The target is a DUF3168 domain-containing protein from Pasteurella, or one domain of it: MNLLNVFKSHVISSNLFSLFQVQLHQWKDNGDKKSEYIVFQNNGGTPIRDGLSSESYIIISIIGSAQSGYSVATKANELIEFVKKNAITEFGYIENMGGVPSPIFTSDNRMTMQLQFRIVHDN

The starting design is a helical minibinder of 82 residues: NLERLIRRALFAIEFLEEKAEDYGPEVKEILKQMKEALKKGDEASVKEAAKLFEQLKKAIKTDNEEIQDVLKQLAEIIKKMQ

The predicted pose of the binder on its target:
């Protein structure tokens, strides 16, 4: 199972990010300061002892345009709420770790927020 | 389809088992029995799991929002299996 892809598909099914560019593994800035991105990255994990399930961590980076810092925070809250209401999936159960973090700004003043998720899933 | 619903229900039960330390041995036993019934997967066993779920709701006494959200999701899954 490609967990990063199935988790991305789960999140994208929310329609919260329909105007965002979806990327995997790494943010690739296209230079257009009007673009908004949602980036999914693996962040490690461990096997769970009885062999039925594994534990994996995924980071979602929400990256705003130069004009849309407010929308990044709103999207982060909406994503966390979506996950809370849709935590139980066919591929595993999902938990947000750490809530809404402090924002990080790029040198060209775009707001970013990184959200961490723990997924318990089949091997 | 039923197989997918059962898989989701088992993940919900696994979530609840991970959090069950605060609810004592009655809750753990109900969760264990629900898991065993759902792994059998036939119609009679699914109905047994639904009865056990009603007992689970009475045994879990919490206002923890995360637990309540998972219980609601499990309830919806069980409703669809019937």

The site on the target runs from helical Lys84 and Lys85, through a loop bearing Ile88 and Glu90, to strands carrying Ser53, Tyr93, Glu95, Arg118 and Asp122. The binder meets it with helices 1 and 4. All structures and effects here come from a predictive model, with no binding measured. Each design makes its swaps in the reference, the best binder so far.

Problem. What do R8K, F11Y and A12L do together in helix 1?

Solution. They are predicted to be very damaging, leaving no reliable binding arrangement. In the reference, Arg8 lies against the target's Thr89 and Glu90, Ala12 against Ile88, and Phe11 among Glu90 to Tyr93, His121 and Asp122. Added bulk may crowd this patch, but no single swap can be blamed.

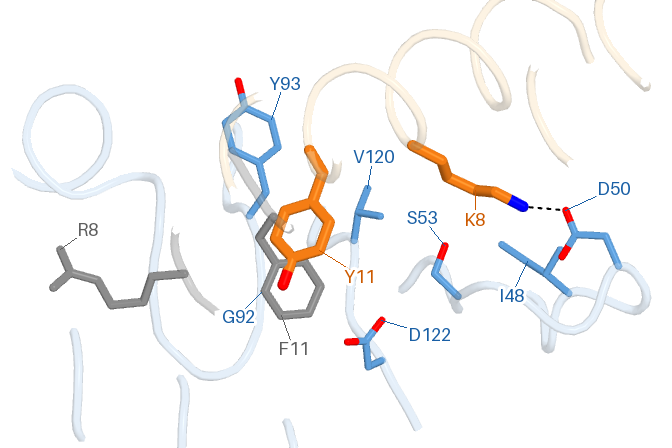
F11Y and R8K near the target's Gly92, Tyr93 and Asp122, with old side chains gray, new ones orange and target residues blue. Each close-up shows one of several predicted models, with close polar atoms joined by dashes; the text goes by what most predictions agree on, which may be fewer bonds.

Problem. How does helix 1 take R7S with E18D?

Solution. The modelled interaction gets much weaker. Position 7 only grazes the target before and after. Asp18 keeps Glu18's salt bridge to the target's Arg118 but loses its hydrogen bond to Tyr93, probably for lack of reach.

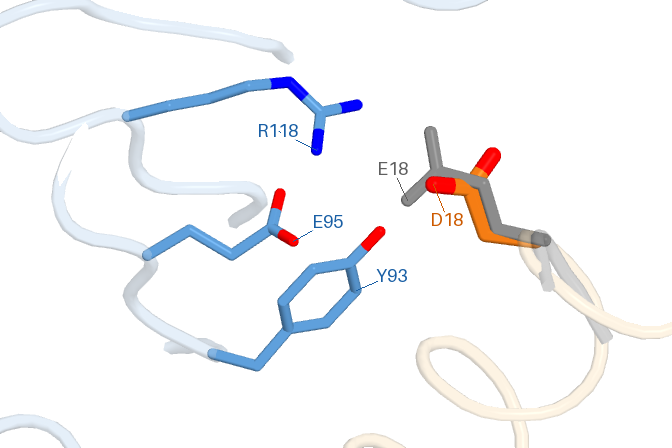
E18D with the target's Tyr93, Glu95 and Arg118.

Problem. What follows from Y23Q, in helix 1?

Solution. It is predicted to be harmless but no help, and the reference stays. Neither side chain holds a contact with the target, though the binder's Lys19 now lies near the target's like-charged Arg118.

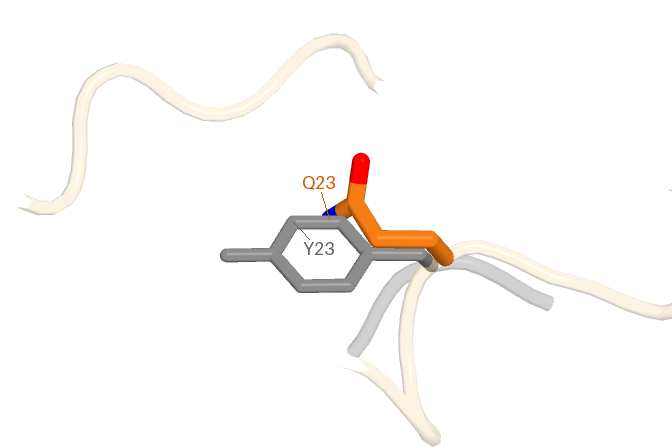
Y23Q, with no target residue close enough to draw.

Problem. What about A12K with E18T?

Solution. This design is predicted to bind far worse, and the model cannot place it with confidence. A long, charged lysine may fit poorly where Ala12 meets the target's Ile88, and threonine is probably too short to replace Glu18's bonds to Tyr93 and Arg118.

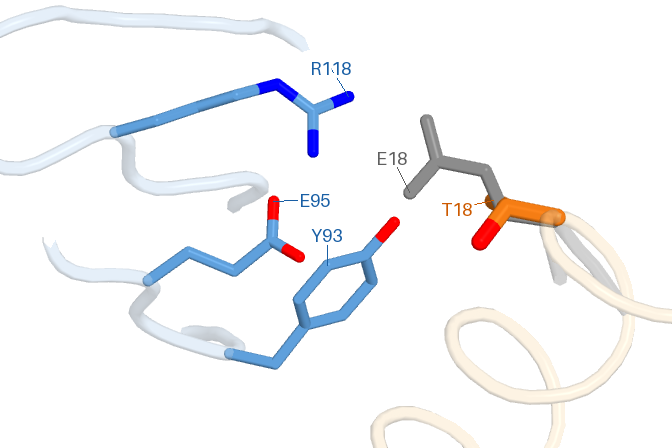
E18T laid onto the reference pose, beside the target's Tyr93, Glu95 and Arg118.

Problem. What happens with R4Y in helix 1 and Q73F in helix 4?

Solution. The pair is computed to be strongly unfavorable, with no dependable pose. Tyrosine cannot make Arg4's salt bridge to the target's Glu90. Nor can phenylalanine make Gln73's hydrogen bonds to the target backbone at Lys84, Lys85, Ala87 and Ile88. Either loss could matter.

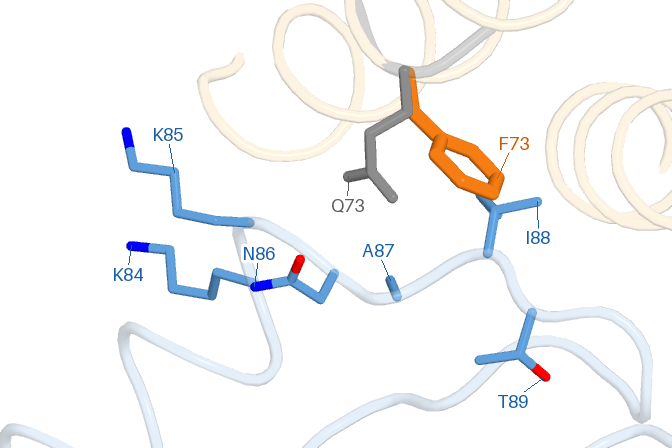
Q73F laid onto the reference pose, beside target residues Lys84 to Thr89.

Problem. How do E18Q and Q73E fare together?

Solution. The modelled interaction weakens sharply. Gln18 hydrogen-bonds to the target's Tyr93 and Arg118, but the salt bridge is gone. Glu73 still touches Ile88 yet loses the backbone bonds, plausibly because a carboxylate cannot donate to carbonyl oxygens. The binder's Asp69 also loses its salt bridge to the target's Lys85.

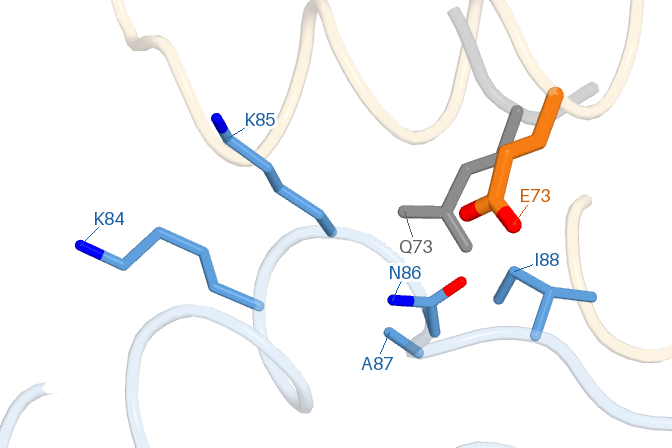
Q73E with target residues Lys84 to Ile88.

Problem. What is the effect of L10K, in helix 1?

Solution. It is predicted to be advantageous, and this design becomes the reference. Neither leucine nor lysine keeps a contact with the target, so the contacts do not explain the gain.

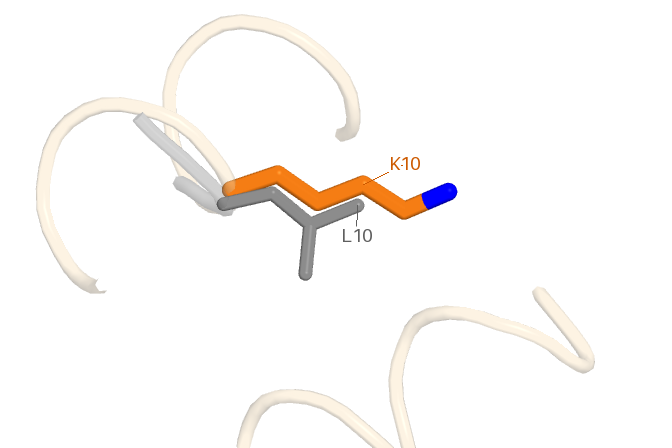
L10K, with no target residue within drawing range.

Problem. What does E66I do in helix 4?

Solution. It is predicted to be tolerated, without a gain, and is not kept. Isoleucine removes a negative charge near the target's Glu95 but only brushes Lys84, while the binder's Glu14 slips off the target's Tyr93.

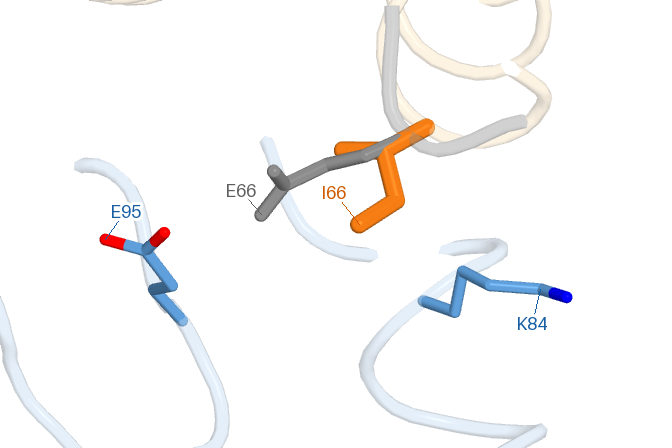
E66I with the target's Lys84 and Glu95.

Problem. How do F11Y, E14L and K19M act together in helix 1?

Solution. They are predicted to be very harmful. Tyr11 keeps most of the phenylalanine's packing and adds hydrogen bonds to the target's Asp122. Leu14 still rests on Tyr93 but forfeits the salt bridge Glu14 now makes with Arg49, and Met19 drops Lys19's bridge to Glu95. Packing by the binder's Arg4 and Phe15 also thins. The losses may outweigh the new bonds, though the tyrosine itself could be costly.

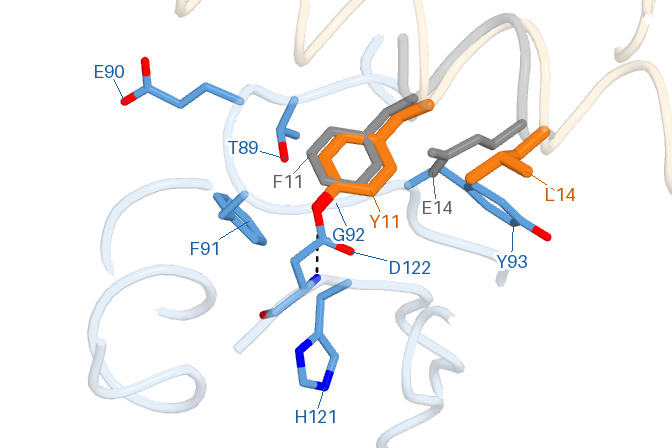
F11Y and E14L with target residues including Glu90, Tyr93 and Asp122.

Problem. What does E18Q do alone?

Solution. The design is predicted to bind worse. Glutamine hydrogen-bonds to the target's Tyr93 and Arg118 without forming a salt bridge, so the charge appears valuable despite nearby Glu95. The larger loss in the earlier pairing suggests that Q73E added harm, although the reference has since changed.

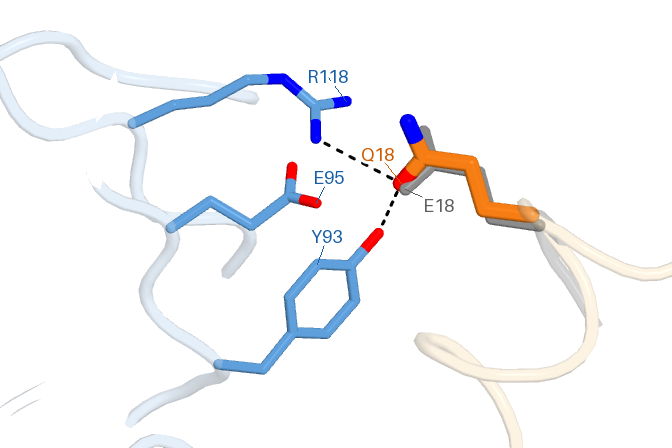
E18Q with the target's Tyr93, Glu95 and Arg118.

Problem. What comes of R8A with E14R?

Solution. The modelled interaction gets stronger, and both swaps enter the reference. Glu14 pairs with the target's Arg49 but sits near negative Asp122; Arg14 instead forms a salt bridge with Asp122 and a hydrogen bond with Ser53. Ala8 gives up Arg8's packing and merely skims the target loop. The charge reversal is a plausible cause, but it is not tested alone.

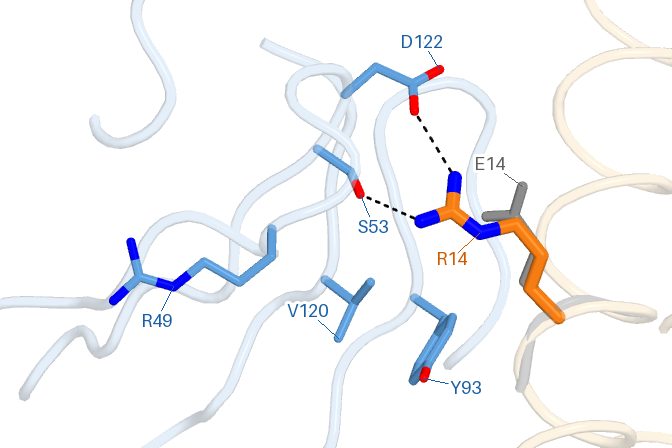
E14R with the target's Arg49, Ser53, Tyr93 and Asp122.

Problem. How does helix 4 respond to E66F?

Solution. The swap is computed to be neutral, and the reference stands. The ring lies against the target's Ala87 and Glu95, and the binder's Glu65 gains a salt bridge to the target's Lys84. As with isoleucine, removing the like charge beside Glu95 brings no evident benefit.

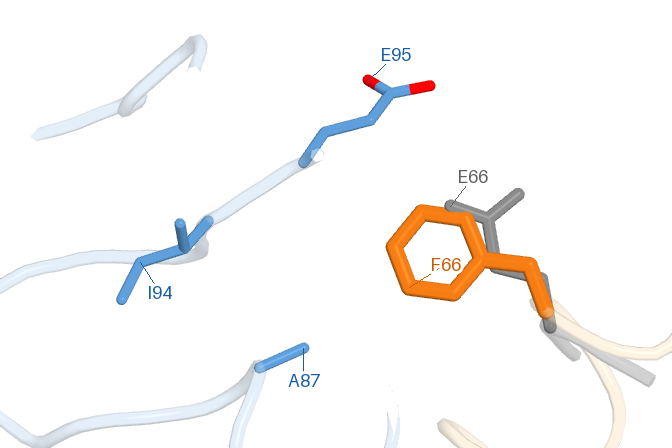
E66F with the target's Ala87, Ile94 and Glu95.

Problem. What results from K47P in helix 3 with D69S and K72D in helix 4?

Solution. The set is computed to be favorable and is carried forward. Asp69's salt bridge to the target's Lys85 gives way to a hydrogen bond from Ser69 to the backbone of Lys84. The binder's Arg14 also settles against the target's Arg49, despite their like charges. Positions 47 and 72 make no lasting target contact before or after, and each swap's share is unknown.

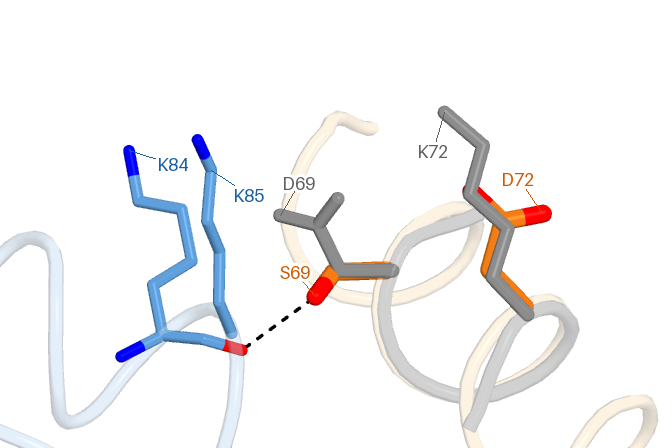
D69S and K72D with the target's Lys84 and Lys85.

Problem. What do R7V, A8R and Q73M do together?

Solution. This design is predicted to bind worse. Val7 and Arg8 both gain packing against the target's Glu90. Met73 lies along the loop but lacks glutamine's backbone hydrogen bonds, a likely cost. The binder's Phe11 and Arg14 also lose touch with the target's Tyr93 and Arg49, respectively.

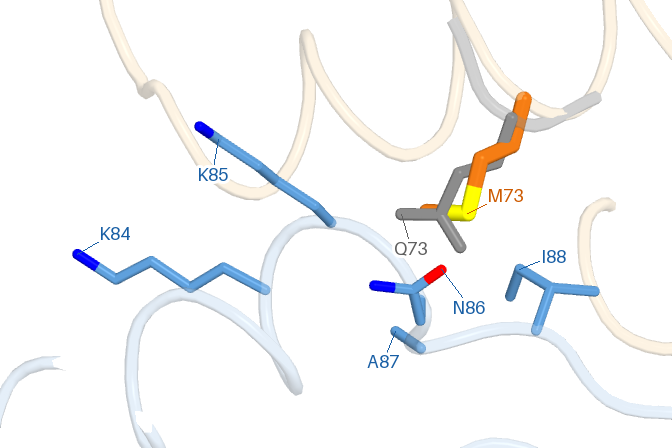
Q73M with target residues Lys84 to Ile88.

Problem. How do F11H, A12S and E18L fare?

Solution. They are predicted to be severely damaging, and no trustworthy pose emerges. Histidine and serine bring polarity where Phe11 and Ala12 pack against the target loop, while leucine cannot bond to Tyr93 or Arg118 as Glu18 does. Any of these could contribute.

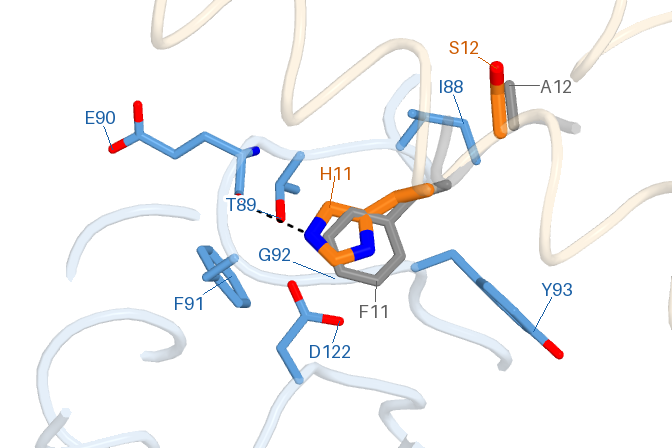
F11H and A12S with target residues including Ile88, Gly92, Tyr93 and Asp122.

Problem. What is the effect of E18W with S69W?

Solution. The pair is computed to be highly unfavorable, with the binder's placement left uncertain. Tryptophan removes Glu18's charge opposite the target's Arg118, and may be too bulky where Ser69 approaches the backbone of Lys84.

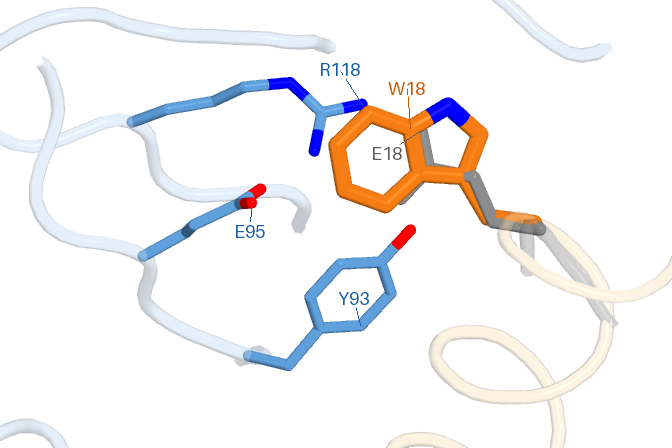
E18W laid onto the reference pose, beside the target's Tyr93, Glu95 and Arg118.

The best design carries R8A, L10K, E14R, K47P, D69S and K72D. It has a confidently modelled interface and is predicted to bind far better than the start: NLERLIRAAKFAIRFLEEKAEDYGPEVKEILKQMKEALKKGDEASVPEAAKLFEQLKKAIKTDNEEIQSVLDQLAEIIKKMQ

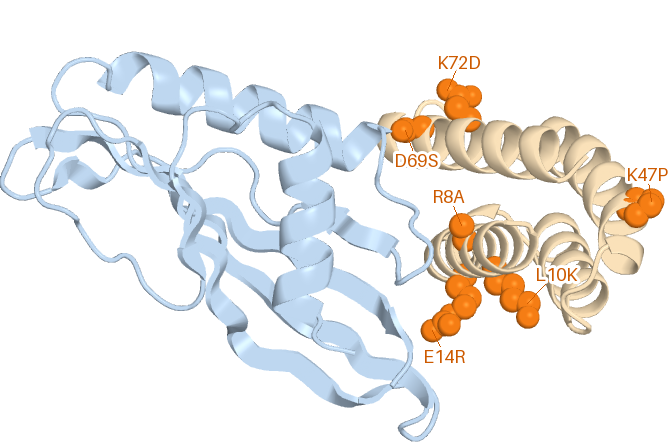
The final complex, with the target pale blue, the binder pale orange and side chains that differ from the start as orange spheres.

Against this target, the predictions favor a nonpolar core on the binder: Phe11 among the target's Glu90 to Tyr93, Phe15 on Tyr93, and small Ala12, with Val70 and Ile77, around Ile88. They favor matched charges around it, with the binder's Arg4 facing Glu90, Arg14 facing Asp122, Lys19 facing Glu95 and Glu65 facing Lys84. Position 18 suits glutamate, which is both charged for the target's Arg118 and long enough for Tyr93. In helix 4, Gln73 and Ser69 supply hydrogen bonds to the target's backbone.

The predictions argue against replacing Glu18 and, less directly, against altering Phe11, Ala12 or Gln73, which change only alongside other swaps. Positions 23 and 66 accept the swaps tried without benefit, whereas lysine at position 10 is predicted to be helpful with no steady target contact.